Minibinder variants against an HTH merR-type domain-containing protein

The target was an HTH merR-type domain-containing protein from Pseudomonadota.

Target sequence: MSVFTIGALAKASGLTTPTIRYYEEIGLIPKARRSGSGQRYYEDADLSRLTFIRQCRDFGFGIEQVKVLLDLSISQDRDCIETRDIAQAHLAEVRQKLDELQALEKRLAAFVDRCNEACAGGPSCDCVIFRDLAEPKPRPCCGSSSGER

Starting binder: FFERQMDRFWLFIRRRGGVPPEQIRLMMRLMNFNEDFYHYVQRRRAAGSPGVEEELRRDLEEAERYAEEQMAEMDPDVRRFAEEYLREFLRELQ

Predicted starting complex, target first:
Amino acid sequence: MSVFTIGALAKASGLTTPTIRYYEEIGLIPKARRSGSGQRYYEDADLSRLTFIRQCRDFGFGIEQVKVLLDLSISQDRDCIETRDIAQAHLAEVRQKLDELQALEKRLAAFVDRCNEACAGGPSCDCVIFRDLAEPKPRPCCGSSSGER
Amino acid sequence: FFERQMDRFWLFIRRRGGVPPEQIRLMMRLMNFNEDFYHYVQRRRAAGSPGVEEELRRDLEEAERYAEEQMAEMDPDVRRFAEEYLREFLRELQ
């Protein structure tokens, strides 16, 4: 079992100490334990949790969505059927957000490709449990190809 | 503020005729990091504890080092955009 100071945890997770403190304050991670010297310390479970959070955030999930995903991963007080139903509902939400993120990524990539083509001839100039890649979501029925949504 | 900066980044991509996907990811990561840091600062200031501004000054130094590390991986034109964004972010943070 590894023990981390907040600085070591930040380095291992690819975050900063104020980000870790923010996540602690809003309940994404448990409050740190204190050593005999009064210094915050963290364990391997905290690193795993922060890694999950960072990956979700890198995919554009909002903090509230990350809270839901974390609650699912640690729930122990629900019966099996209730847990399944909650997990299914949250999985559907996660899939929807993953679809939206993938659609955004594809639009950005296509935009980049079109930009590259326009310049060619001219003077011109989202935890361990949830490692799965985001899945695309169908576009809204409006014919938006811009930042409309 | 954050939505406007995203729009500006898309406009920047368009005017440059293309930005490698890796560079887009770096800039998006920086924007998300700053959004989280912004909310952190606002919460700490709302709490109003003595010494909070000194604590936040140290936190800002760490955040700036992180941002510099991310920008070191950026192409020069993307880095220039990121630098302008950071100047505006710092004004917003006040």

All structures and outcomes here were predicted by computer, and none was confirmed by experiment.

1. When R14L/N32D/D36Y was introduced, the predicted complex was far weaker than with the starting binder, which remained the current lead. On binder helix 2, D36 had touched target Y22, hydrogen-bonded to Y23 and formed a salt bridge with R57. Binder N32 had only grazed that arginine, and R14 had no stable partner. The variant could not be placed reliably. Losing the aspartate's charge was a plausible cause, though the mutations were not separated.

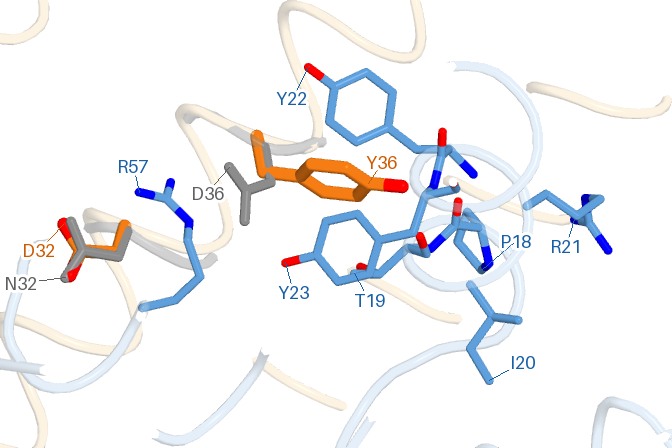
D36Y and N32D overlaid on the earlier pose near target Y22, Y23 and R57, with old side chains gray, new ones orange and target residues blue. Here and below, any dashes link polar atoms that lie close in one sampled model; some don't hold up in repeat predictions, and the text doesn't count them.

2. The binder bearing R29Y was predicted to stick about as well as the current lead. Binder R29 had paired with target D58 while sitting near the positive R54, and tyrosine rested against both. An attraction and a repulsion may have been removed together. The mutation was not kept.

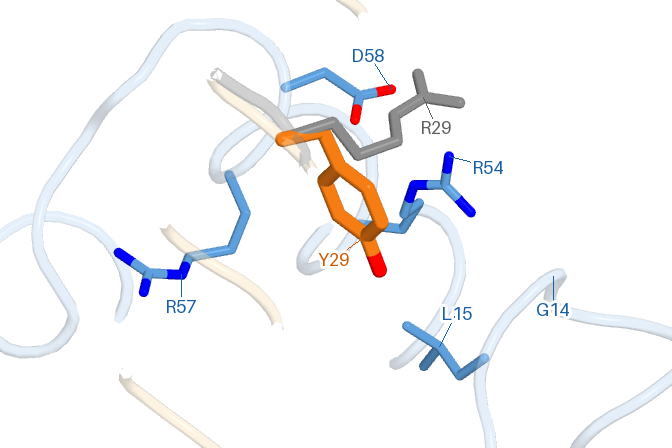
R29Y near target R54 and D58, with the old binder overlaid on the new pose.

3. For W10V/D36A/Y66S, the takeaway was that predicted binding deteriorated. Binder W10 had lacked a regular contact, while Y66 had leaned on target T16. The new pose was uncertain, but alanine cannot reproduce the bonds from binder D36 to target Y23 and R57. This again suggested a role for the aspartate without isolating it.

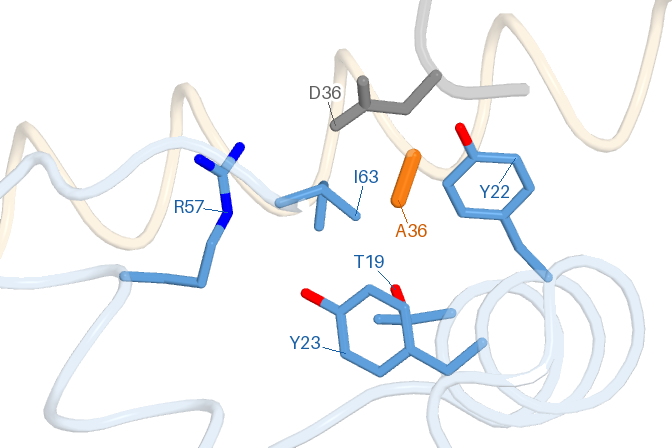
D36A beside target Y22, Y23 and R57.

4. The R16Y/Y40H/E62D variant's predicted affinity decreased. Binder Y40 had lain against target P18 and Y22 and hydrogen-bonded to R21. Binder E62 had bonded to both the backbone and side chain of target T17, whereas binder R16 had no consistent partner. The shorter replacements at 40 and 62 may have fallen out of reach, although no dependable pose showed this.

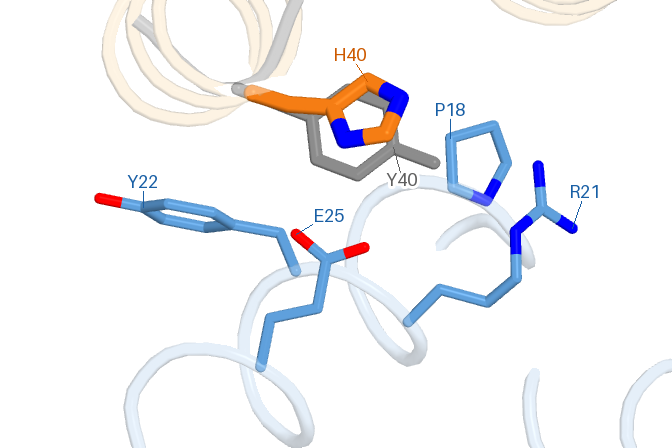
Y40H among target P18, R21, Y22 and E25.

5. For modelled binding, N32E/D36W/D59W was very harmful. It removed the binder's acids at 36 and 59, which had formed salt bridges with target R57 and R21 respectively, and the model found no convincing pose. Bulky, neutral tryptophans probably suited these charged sites poorly, and the new acid at binder position 32 did not rescue the combination.

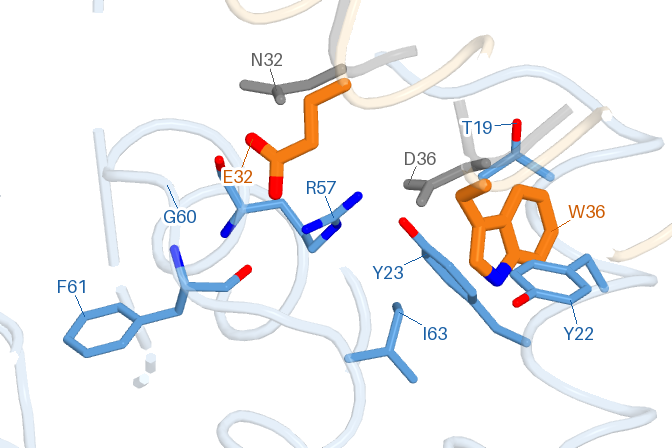
D36W and N32E overlaid on the earlier pose near target Y22, Y23 and R57.

6. With W10R introduced, the computed complex was about as tight as before. The tryptophan on binder helix 1 had made no lasting contact. The arginine lay near target K97, a like charge, and the pose shifted. Any repulsion apparently cost little, and the starting binder stayed the current lead.

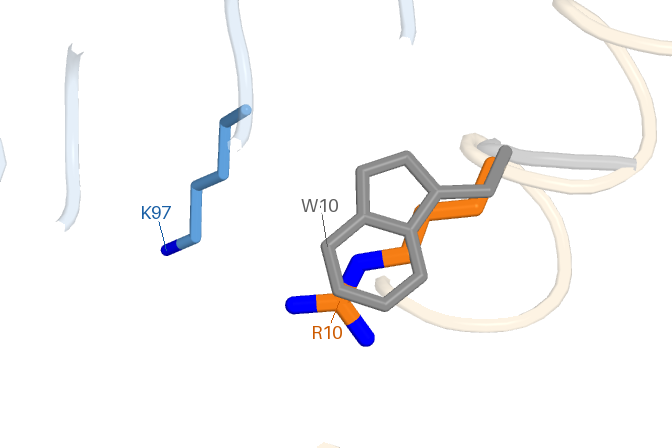
W10R near target K97, with the old binder overlaid on the new pose.

7. The binder bearing F33E was predicted to stick better than the current lead. Phenylalanine on helix 2 had simply rested on target T16. Glutamate touched target L15 and T19 and hydrogen-bonded to both T16 and T19. Threonine hydroxyls can donate hydrogen bonds to a carboxylate, which probably explained why an acid outperformed a hydrophobic ring. F33E was carried forward.

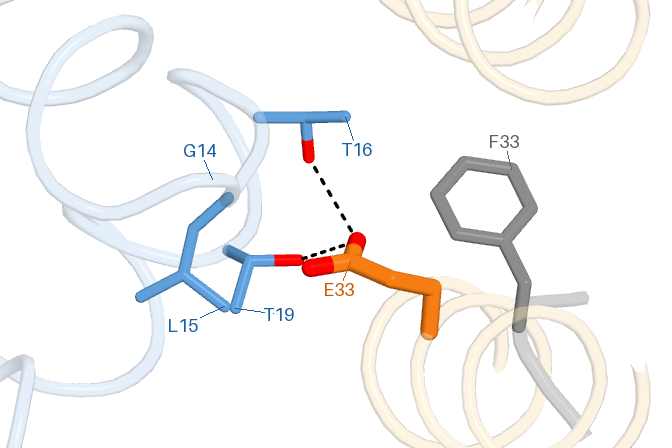
F33E beside target L15, T16 and T19.

8. The takeaway for R14V was that predicted binding held steady. In the current lead, binder R14 formed a salt bridge with target E105, while valine instead nestled against Q102 and E105. Exposed salt bridges often contribute little, so modest packing may have been an even trade. R14 was retained.

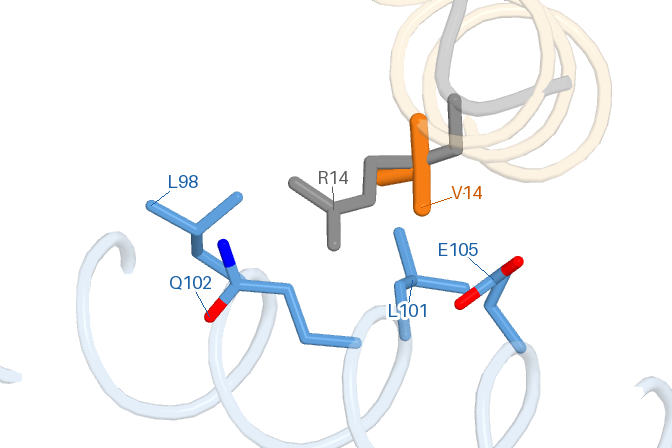
R14V facing target Q102 and E105.

9. The A63V variant's computed affinity increased. Alanine on binder helix 3 had made no stable contact, but valine reached target T16. Binder E33 also gained packing against that threonine, as did binder Y40 against target R21. The added methyl groups may have filled a small gap and settled the surrounding interface. A63V joined F33E in the current lead.

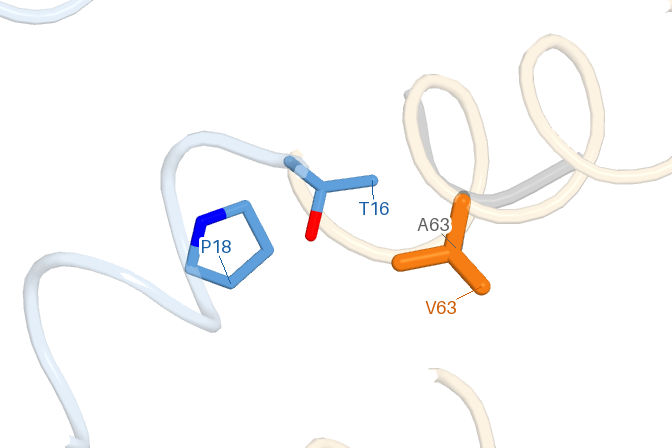
A63V near target T16 and P18.

10. For predicted binding, D59H was severely damaging. Binder D59 had sat against target P18 and formed a salt bridge with R21, and with histidine the binder could no longer be positioned with confidence. As a single mutation, this tied the loss to position 59. A larger, mostly neutral ring presumably could not replace the negative charge facing the arginine.

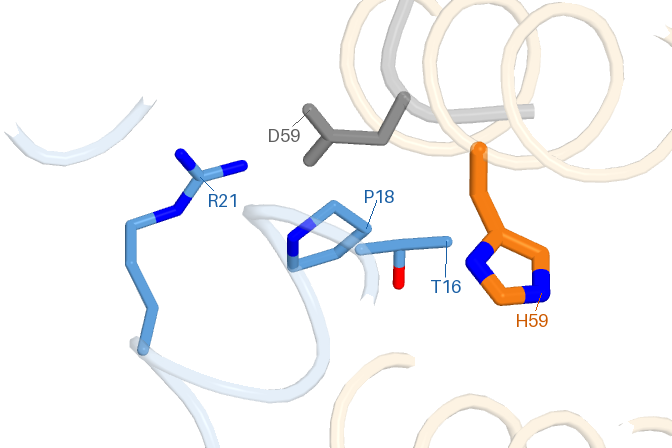
D59H overlaid on the earlier pose near target P18 and R21.

11. When R29K/E33R/V63D was introduced, the modelled complex was much weaker. No trustworthy pose emerged, so only the old contacts offered clues. Lysine preserved the charge facing target D58, but arginine at binder position 33 removed the hydrogen-bond acceptor for target T16 and T19. Aspartate at 63 put a charge where valine had supplied nonpolar contact. Those two mutations were the likelier culprits.

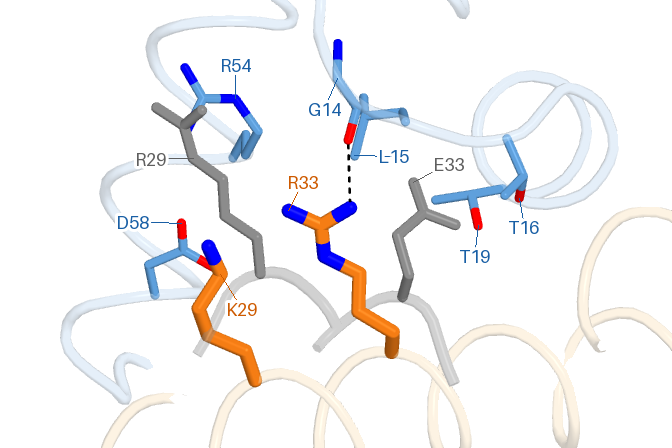
E33R and R29K near target T16, T19, R54 and D58.

12. The binder bearing R29N/Y40N/Y66H was expected to stick less well than the current lead. Binder Y40 had spanned target P18, R21, Y22 and E25, whereas asparagine reached only Y22, and binder H39 lost its contact with that ring. Binder N29 merely brushed its neighbors, and H66 kept the hydrogen bond to the target G14 backbone with less packing. New helix 1 contacts with target K97, L98 and L101 did not compensate. As in variant 4, losing Y40 was a likely but unproven contributor.

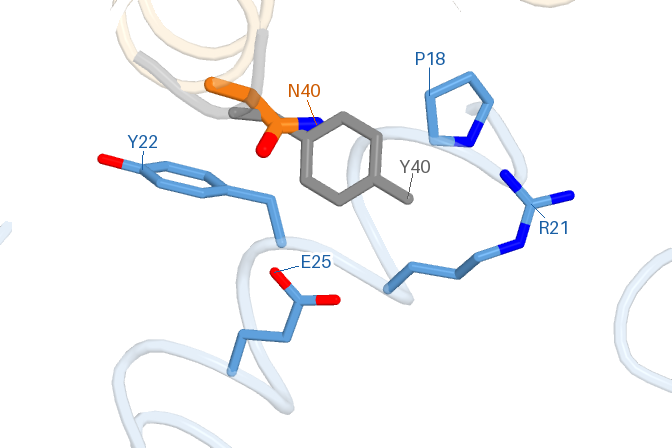
Y40N among target P18, R21, Y22 and E25.

13. For F37Y, the takeaway was little change in computed binding. Either ring lay against target P18, and the added hydroxyl found no partner there, suggesting that the ring was the useful part. Binder V63 lost its contact with target T16 at no evident cost. F37 stayed.

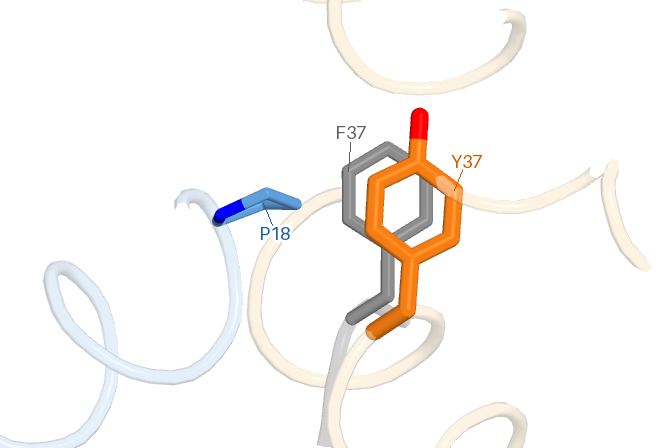
F37Y beside target P18.

14. The R29H variant's predicted affinity was maintained. Histidine gave up the salt bridge to target D58, stayed against R54 and hydrogen-bonded to the G14 backbone. Binder E33 and E62 lost some contact with target T16. Together with R29Y, this suggested that the salt bridge was dispensable. The current lead was unchanged.

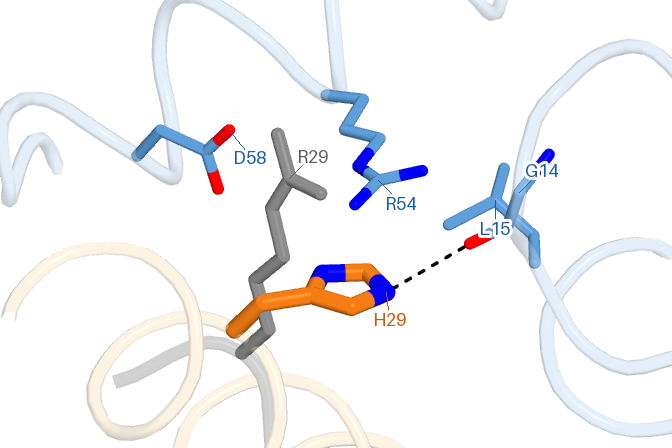
R29H near target G14, R54 and D58.

15. For modelled binding, E55Q was inconsequential. Both glutamate and glutamine on binder helix 3 only skimmed target R21. Unlike binder D59, this acid had formed no salt bridge, which probably explained why its charge could be spared. The mutation was not adopted.

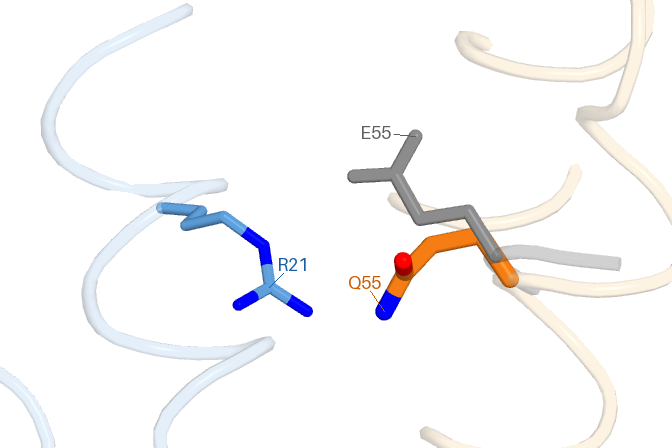
E55Q near target R21.

16. When Q70M was introduced, the predicted complex was essentially no tighter or weaker. Neither side chain on binder helix 3 engaged the target consistently. Elsewhere, binder R14 picked up a contact with target Q102 without apparent benefit, and Q70 was retained.

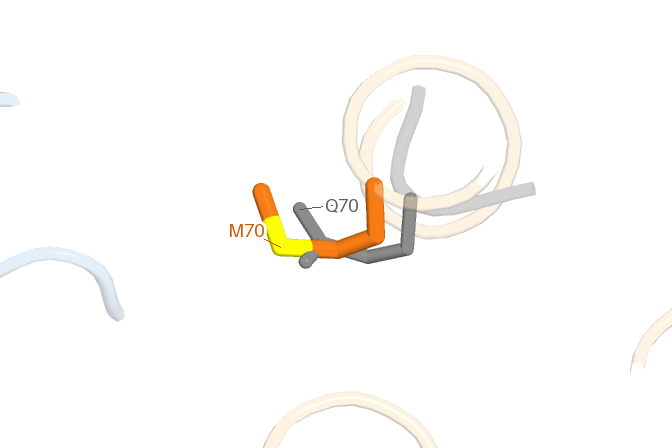
Q70M, with no target residue close enough to be drawn.

17. The binder bearing W10Y/N32A/Y66W was predicted to stick better than the current lead. Where W10 had no stable partner, binder Y10 settled against target K97, L98 and L101, and binder D7 gained packing on the same helix. Binder N32 had hydrogen-bonded to the backbone of target R57. Alanine instead lay against that arginine and bonded to it through its own backbone, while binder E35 gained a salt bridge to it. Binder W66 kept the hydrogen bond to the target G14 backbone and the contact with T16, although it and binder E33 no longer touched target L15. The gain may have come from helix 1 or from the region around target R57, but no mutation could be credited alone. All three were kept.

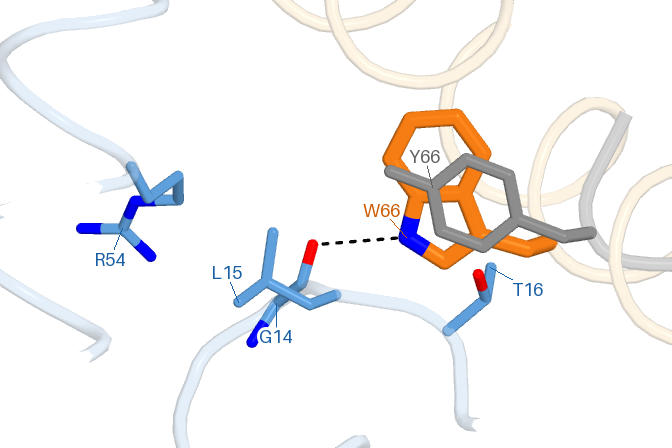
Y66W near target G14, L15 and T16.

Variant 17 was the best design overall. It carried W10Y/N32A/F33E/A63V/Y66W and was predicted to bind far better than the starting binder, with a confidently modelled interface.

Final binder: FFERQMDRFYLFIRRRGGVPPEQIRLMMRLMAENEDFYHYVQRRRAAGSPGVEEELRRDLEEVERWAEEQMAEMDPDVRRFAEEYLREFLRELQ

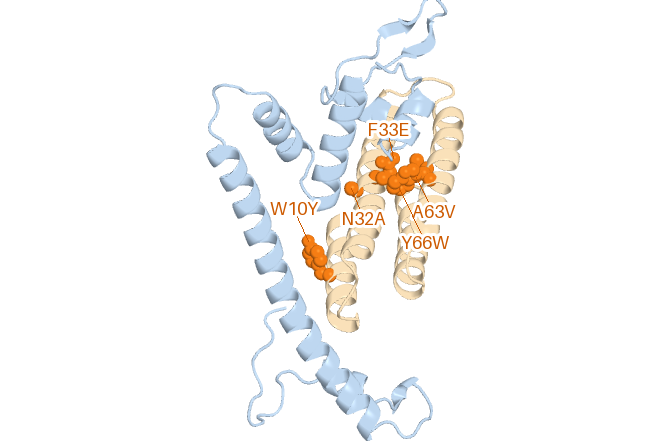
The final complex, with the target pale blue, the binder pale orange and side chains that differ from the start as orange spheres.

Against this target, the predictions favored well-placed acids on binder helices 2 and 3. Single mutations supported glutamate at 33, accepting hydrogen bonds from target T16 and T19, and aspartate at 59, pairing with target R21. Combined mutations gave less direct support to binder D36, facing target Y23 and R57, and to binder E62, facing target T17.

Around these acids, the predictions favored close packing: valine at binder position 63 beside target T16, an aromatic ring at 37 against target P18, and tyrosine at 40 across target P18, R21 and Y22. Tyrosine at binder position 10, alanine at 32 and tryptophan at 66 were favored as a set. Positions 14, 29, 55 and 70 tolerated the single mutations tried. The predictions argued most directly against losing the binder's acid at 59, and also disfavored combinations that replaced D36, shortened Y40, or put a positive charge at 33 and an acid at 63.